Here is the target, a UPF0102 protein (UX39_C0002G0045) from Candidatus Magasanikbacteria: MAQGGNTKLTLGRWGEEQAAHYIRGLGFNVLERNFFARVGELDIVAQRHGVLNFFEVKTRRNASHGTHESVTAGKRHRFACAVRVYLQRRRVPHDHPCQCGVITVVGFPGGPCAITLWYLSTFDLTWF

And here is the starting binder, a nanobody: EVQLVESGGGLVQAGGSLRLSCVASGITISDRLMAWYRQPPGNERDWVATIAGSSSVYADSVKGRFTVSRDNAKNTLYLQMNSLEPEDTATYYCWDLYGSIWGQGTLVTVSS

This is the structural model for those sequences.
Amino acid sequence: MAQGGNTKLTLGRWGEEQAAHYIRGLGFNVLERNFFARVGELDIVAQRHGVLNFFEVKTRRNASHGTHESVTAGKRHRFACAVRVYLQRRRVPHDHPCQCGVITVVGFPGGPCAITLWYLSTFDLTWF
Amino acid sequence: EVQLVESGGGLVQAGGSLRLSCVASGITISDRLMAWYRQPPGNERDWVATIAGSSSVYADSVKGRFTVSRDNAKNTLYLQMNSLEPEDTATYYCWDLYGSIWGQGTLVTVSS
């Protein structure tokens, strides 16, 4: 019996919906969601002012610390590889303006929802 | 079947102007993220300009001289190139993100 499935939304799926609504309110146009590559995944691909933005969404029920909100070197590597695969599959040349970021969603369906967007500062040089 | 066909290239003197066209078929271009790129002889393709919705962004080397636009009724993307310089010599390509496709290109040669 799949009682967890009876809610119809995993916390992660709910968090992605909240993240998408949040960035649309910031003026982003969401181009693609849930892009999967063998080496990793991209939760949201968006644009604003012609600049491509790649977002990973992290969802947690509460604001318990530390490692939950940080992007480790290993996670950044897989995320960067997924971006590279996306750019290759869409035939985007390497010099098209791009940004990468993390959207953290803290909360749950029917409860609180706090959202933070922050950009990865090392993306411009090291990952390409 | 998605196709992009560029036209409007040619030989022009420095300081001159050209308008390139990219006619799309198999897709409707309104609101899509599309771009112009150029490939100078013997070099890699360089990004020129991107249009997405009503917004556009330009490479520093063409700002103020080039304008990207589209005509939804004609399903056509344009690149207006003013104050052309010899370093603008290249094959110009139209690109569509969604279709992940390029056109065949149109050659622009700027003579001094």

The site combined target strands bearing Asn29, Leu31, Gln47 and Leu52, a turn at His49 and Gly50, a helix ending at Arg90, and a loop from Arg91 to Pro97. Numbering runs sequentially along each chain, without an antibody scheme. Every structure and outcome you will meet was computed, and none was measured in a laboratory.

Our first design swapped the binder's CDR2 with p.Ala52Glu and p.Ser55Gly, and its CDR3 with p.Trp95Leu and p.Ser100Asn. The old residues touched target Gln47, His49, Arg90 to Val92, and Arg90, respectively. Predicted affinity was far lower, and no dependable binding arrangement emerged. Leucine cannot reproduce tryptophan's hydrogen bonds to the target backbone, which may have contributed.

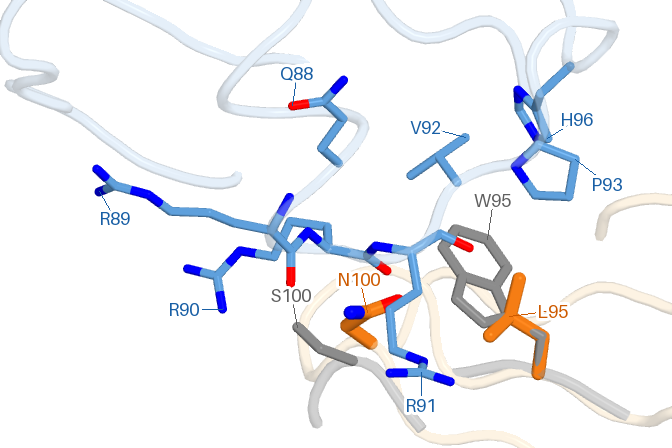
Swaps p.Ser100Asn and p.Trp95Leu overlaid on the parent pose near target Arg90 to Val92, with old side chains gray, new ones orange and the target blue. The close-ups each come from a single predicted structure, whose polar contacts are dashed; the text goes by what most predictions agree on, which may be fewer bonds.

Design two carried p.Leu33Met, p.Ser55Tyr, p.Leu97Arg and p.Tyr98Met. Binder Leu33, in CDR1, lay against target Gln47 and Leu52, Ser55 against His49, and both Leu97 and Tyr98 met Arg90. The predicted effect was strongly negative, with the binder's position unresolved. Putting an arginine beside the target's arginine plausibly introduced repulsion.

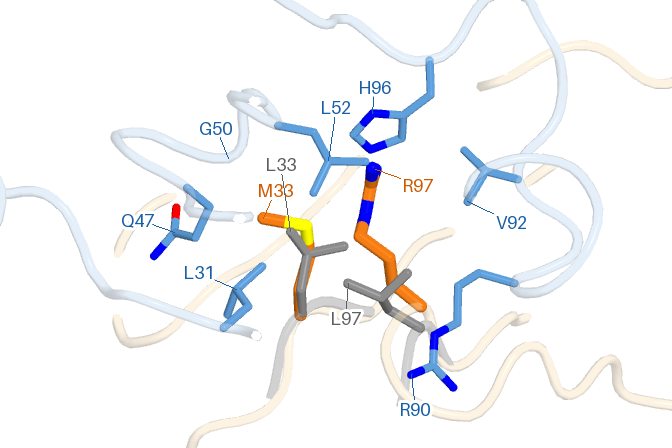
Swaps p.Leu97Arg and p.Leu33Met overlaid near target Gln47, Leu52 and Arg90.

Next came p.Leu33Ile, p.Ser55Tyr, p.Tyr98Leu and p.Ser100Glu, replacing residues that contacted target Gln47 and Leu52, His49 and, for both CDR3 positions, Arg90. Predicted affinity fell sharply, leaving no trustworthy contacts. You might expect glutamate to suit an arginine neighbor, but any such attraction was insufficient in this combination.

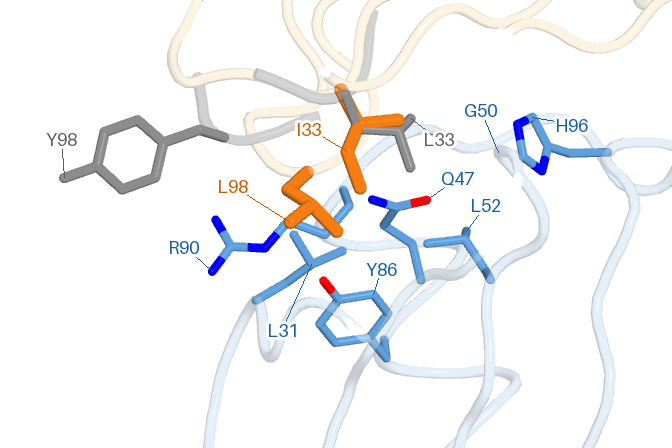
Swaps p.Leu33Ile and p.Tyr98Leu overlaid near target Gln47, Leu52 and Arg90.

Design four combined p.Thr50Asn, p.Trp95Asn, p.Leu97Tyr and p.Ser100Leu. Binder Thr50 touched target Gly50 and hydrogen-bonded to His96, while the other three gathered around Arg90. Here too, predicted affinity was much lower and the docking uncertain. Asparagine offers little of tryptophan's broad surface, so lost packing against target Val92 was one possible cause.

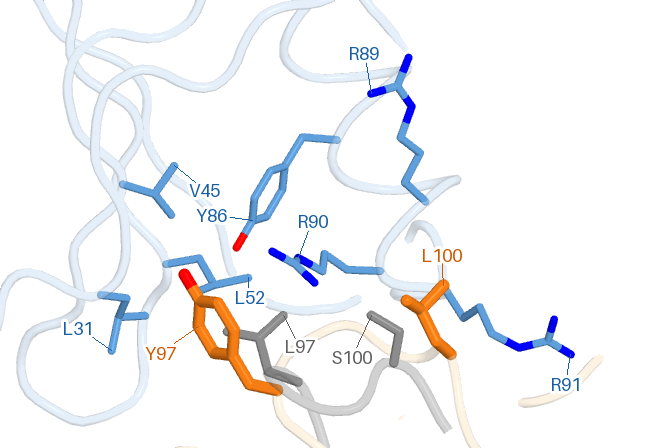
Swaps p.Leu97Tyr and p.Ser100Leu overlaid near target Tyr86, Arg89 and Arg90.

Now consider p.Ala52Ser, p.Val57Pro, p.Leu97Met and p.Ser100Thr. Binder Ala52 rested on target Gln47, Val57 on Gly50, and the CDR3 pair on Arg90. A large negative effect was predicted, without a reliable complex. Three swaps were chemically mild, but proline removes a backbone hydrogen-bond donor and might have distorted CDR2.

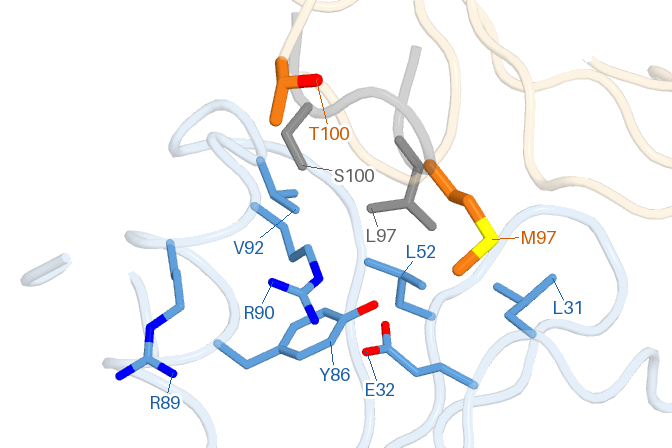
Swaps p.Leu97Met and p.Ser100Thr near target Leu52, Tyr86 and Arg90.

Design six brought p.Leu33Trp, p.Thr50Gln, p.Ala52Pro and p.Val57Gly to residues that together covered target Gln47, Gly50, Leu52 and His96. It came out far below the parent sequence in predicted affinity, with no convincing placement. Proline restricts a backbone and glycine loosens it, so CDR2 may have changed shape.

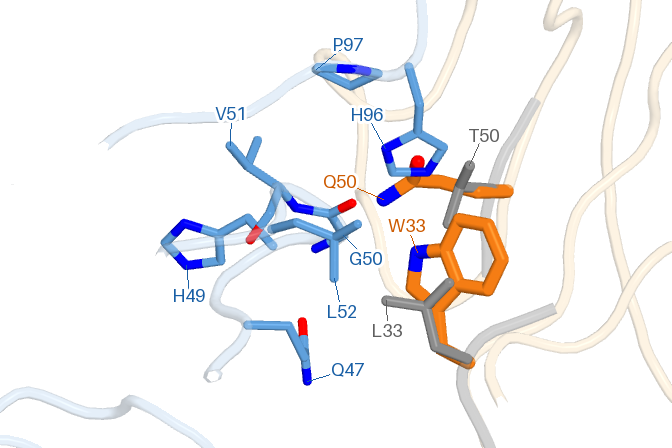
Swaps p.Leu33Trp and p.Thr50Gln overlaid near target Gln47, Gly50 and His96.

In design seven, p.Ala52Thr and p.Val57Gly altered contacts with target Gln47 and Gly50, while p.Tyr98Arg and p.Ser100Tyr altered neighbors of Arg90. The predicted effect was heavily negative, and the interface was ill defined. Binder Tyr98 had hydrogen-bonded through its backbone, which arginine shares, so I would sooner suspect lost valine packing or crowding at position 100.

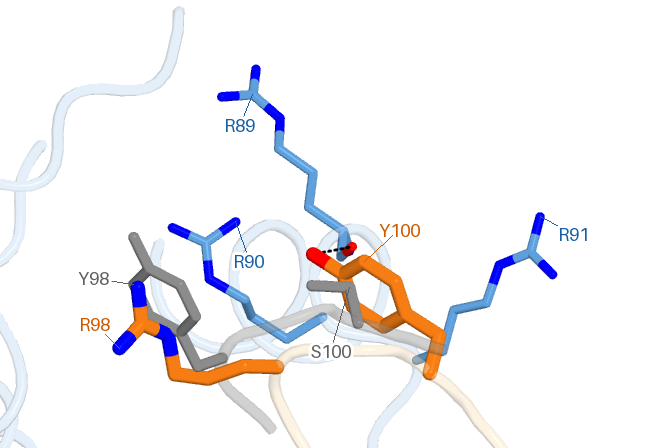
Swaps p.Ser100Tyr and p.Tyr98Arg near target Arg89, Arg90 and Arg91.

Design eight contained p.Gly53Arg, p.Ser54Lys, p.Leu97Phe and p.Ser100Asn. The first two positions had no lasting target contact, and the others leaned on target Arg90. Predicted affinity dropped steeply, and the binder found no settled position. Larger CDR3 side chains may have fitted poorly, although replacing glycine could also have strained CDR2.

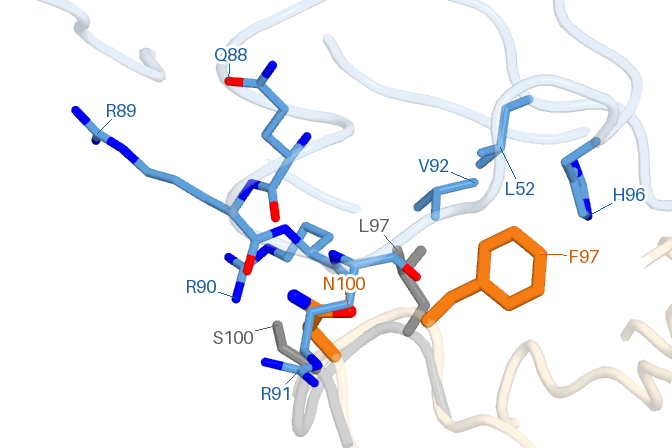
Swaps p.Leu97Phe and p.Ser100Asn overlaid near target Arg89, Arg90 and Val92.

Design nine introduced p.Thr28Asn, p.Leu33Tyr, p.Ala52Phe and p.Tyr98Lys. Binder Thr28 had no steady partner, Leu33 touched target Gln47 and Leu52, Ala52 touched Gln47, and Tyr98 hydrogen-bonded to Arg90. Predicted affinity was higher, and this became the parent sequence, with all four swaps carried forward.

The new Tyr33 spread across target Leu31, Gln47, Gly50, Leu52 and His96, hydrogen-bonding to His96 and the Gly50 backbone. Binder Phe52 covered target Asn29, Leu31 and Gln47, whereas Asn28 remained uninvolved and Lys98 only grazed Arg90. Elsewhere, binder Tyr37 replaced Thr50 as a hydrogen-bond partner of target His96, Ser100 gained a bond to the Arg89 backbone, and Ser55 left His49. The two rings probably helped by covering the partly hydrophobic strand surface, though neither was tested alone.

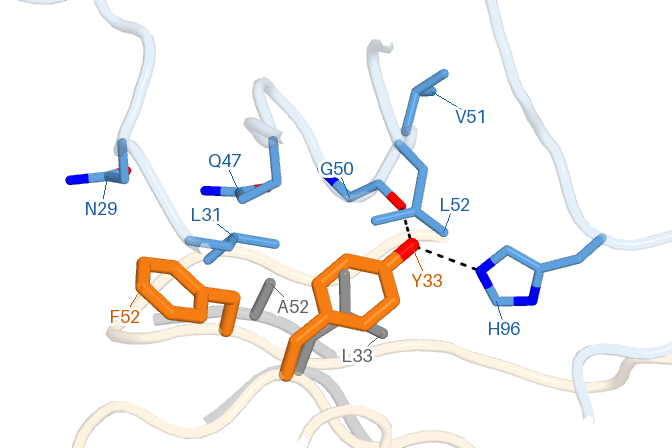
Swaps p.Leu33Tyr and p.Ala52Phe near target Asn29, Leu31, Gln47, Gly50 and His96.

Design ten applied p.Tyr33Glu, p.Thr50Ala, p.Val57Asp and p.Trp95Tyr to that parent. Binder Tyr33 held the contacts just described, Thr50 and Val57 touched target Gly50, and Trp95 engaged Arg90, Val92 and His96. The predicted effect was severely negative, with no credible docking. Burying carboxylates where uncharged side chains had packed was probably costly.

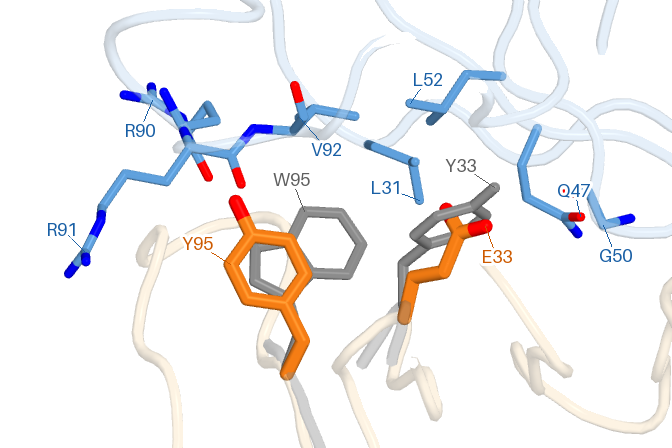
Swaps p.Tyr33Glu and p.Trp95Tyr overlaid near target Leu31, Leu52 and Arg90.

Then came p.Tyr33Phe, p.Val57Phe, p.Leu97Phe and p.Ser100Thr. Binder Tyr33 and Val57 shared target Gly50, Leu97 now reached Leu52, Tyr86 and Arg90, and Ser100 met Arg89 and Arg90. Predicted affinity was far lower, and the pose was unreliable. Phenylalanine lacks the hydroxyl for tyrosine's hydrogen bonds, but added bulk at the other positions could equally have mattered.

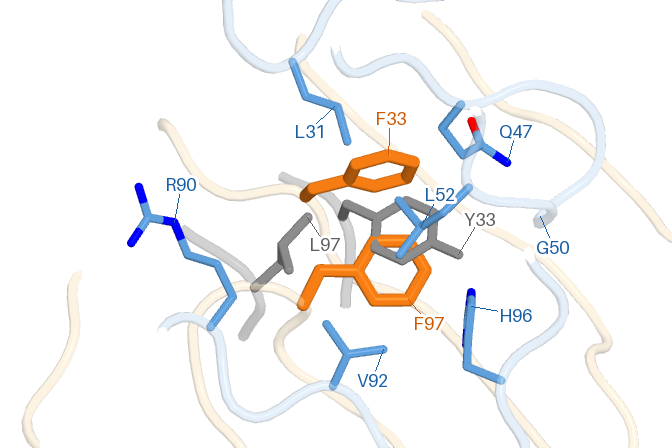
Swaps p.Tyr33Phe and p.Leu97Phe near target Gly50, Leu52, Arg90 and His96.

Design twelve held p.Thr50Leu, p.Phe52Leu, p.Leu97Tyr and p.Ser100Glu. Binder Thr50 sat on target Gly50, Phe52 on Asn29, Leu31 and Gln47, and the CDR3 pair around Arg90. Much lower affinity was predicted, with contacts too uncertain to read. Leucine kept position 52 hydrophobic but perhaps covered less of the strands than a flat ring.

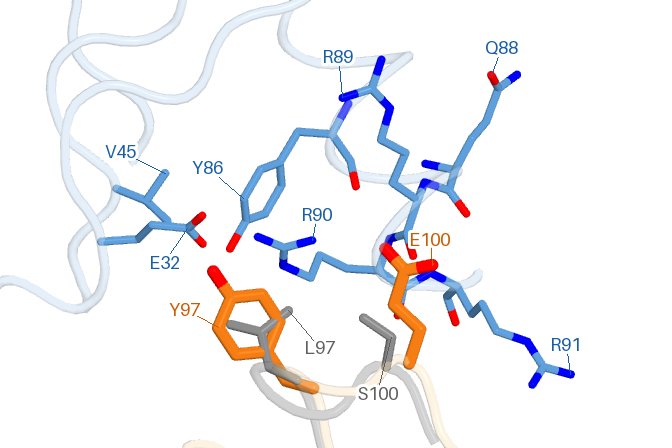
Swaps p.Leu97Tyr and p.Ser100Glu overlaid near target Tyr86, Arg89 and Arg90.

With p.Tyr33Trp, p.Val57Gln, p.Leu97Pro and p.Ser100Arg, design thirteen changed two residues touching target Gly50 and two touching Arg90. The predicted effect was strongly negative, and no clear complex formed in the model. Tryptophan places its hydrogen-bond donor differently from tyrosine, and the new arginine may have been repelled by the target's arginine cluster.

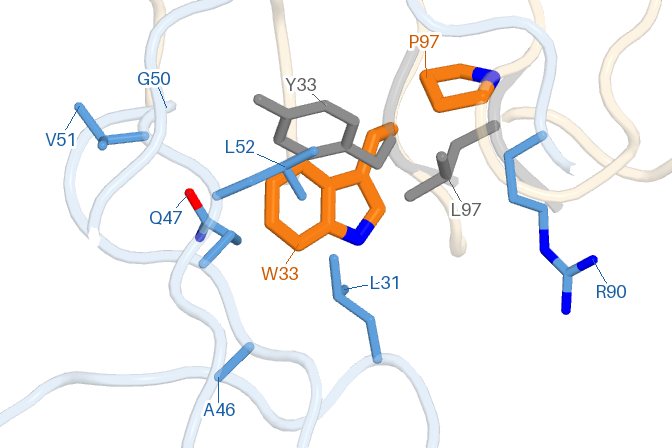
Swaps p.Tyr33Trp and p.Leu97Pro overlaid near target Gln47, Leu52 and Arg90.

Design fourteen used p.Tyr33Asp, p.Phe52Tyr, p.Leu97Met and p.Ser100Lys. The parent's two rings shared target Leu31 and Gln47, while Leu97 and Ser100 flanked Arg90. Predicted affinity sank far below the parent's, and the binder's orientation was doubtful. Aspartate was probably too short and polar to replace tyrosine, so this said little about the subtler swap at 52.

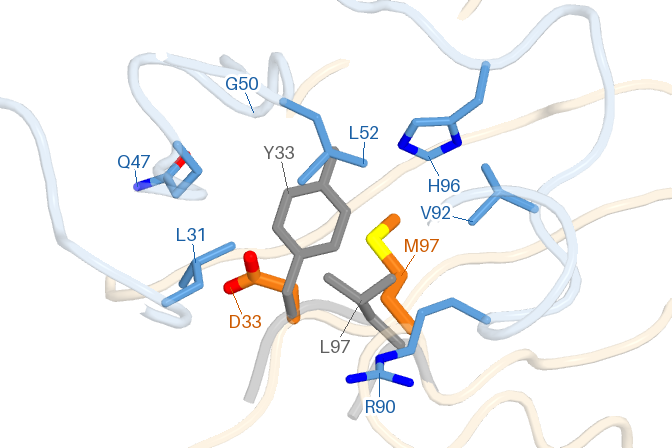
Swaps p.Tyr33Asp and p.Leu97Met overlaid near target Leu31, Leu52 and Arg90.

Design fifteen revisited those positions, facing target Leu31, Gln47 and Arg90, with p.Tyr33Thr, p.Phe52Leu, p.Leu97Pro and p.Ser100Tyr. The result was a large negative predicted effect, again without an interpretable interface. Threonine retained a hydroxyl but presumably lacked tyrosine's reach, and both rings over the strands were gone.

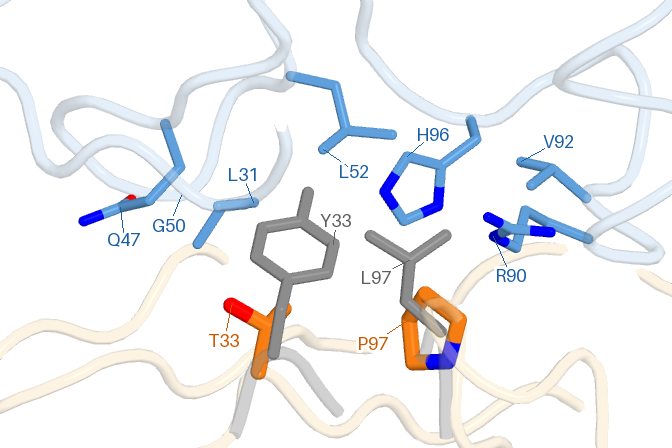
Swaps p.Tyr33Thr and p.Leu97Pro overlaid near target Gln47, Gly50 and Arg90.

Design sixteen made p.Asp31Asn in CDR1 and p.Ser54Arg, p.Ser55Gln and p.Ser56Thr in CDR2. None of the old residues kept a steady hold on the target in the parent sequence. Predicted affinity was higher, and all four swaps were kept.

Binder Gln55 hydrogen-bonded to target Asn29, Gln47 and the His49 backbone, and also lay against His49. Binder Thr56 just brushed His49, while Asn31 and Arg54 made no lasting contact. Glutamine reaches farther than serine, and its amide both donates and accepts hydrogen bonds, which suits this polar edge. That made it the likeliest contributor, although no variant isolated it.

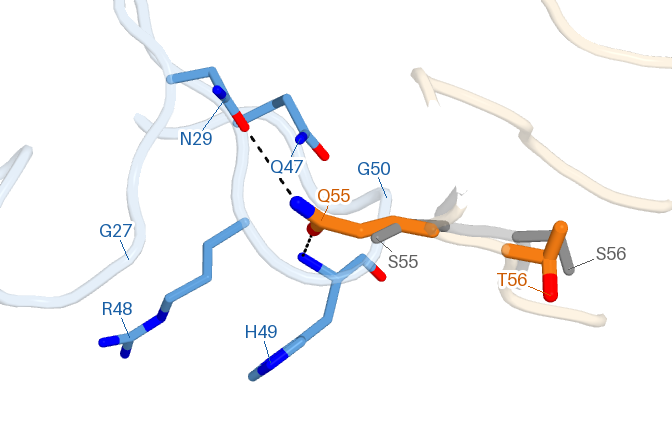
Swaps p.Ser55Gln and p.Ser56Thr near target Asn29, Gln47 and His49.

That design was the best overall, with predicted affinity far higher than at the start and a modelled interface of moderate confidence.

Here is its sequence: EVQLVESGGGLVQAGGSLRLSCVASGINISNRYMAWYRQPPGNERDWVATIFGRQTVYADSVKGRFTVSRDNAKNTLYLQMNSLEPEDTATYYCWDLKGSIWGQGTLVTVSS

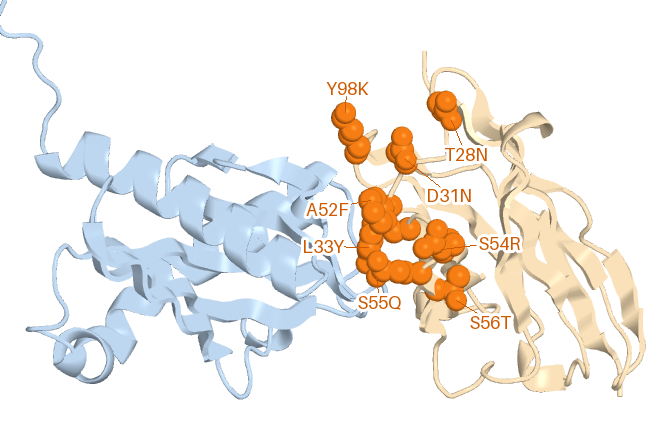
The final complex, with the target pale blue, the binder pale orange and side chains changed from the start as orange spheres.

So what did this target want? Over its strands, the predictions favored binder Tyr33, a ring with a hydroxyl reaching target Gly50 and His96, beside Phe52 on Leu31 and Gln47. At the polar edge they favored an amide, Gln55, with modestly sized Thr50 and Val57 against target Gly50.

Around the target's helix end and loop, they favored keeping binder Trp95 for packing and a backbone hydrogen bond, hydrophobic Leu97 against Tyr86 and Arg90, and small, polar Ser100 by Arg89. Framework Tyr37, Trp47 and Trp102 also held that loop but were never varied, nor was binder Asp46, which sat near the like-charged target Asp95.

The predictions argued against losing the rings at binder positions 33 and 52, adding charge at 33, 97 or 100, and placing proline at the contacts. Every design that altered binder position 50, 57, 95, 97 or 100 had far lower predicted affinity. Because the swaps always came in groups, those warnings apply most firmly to the combinations tried.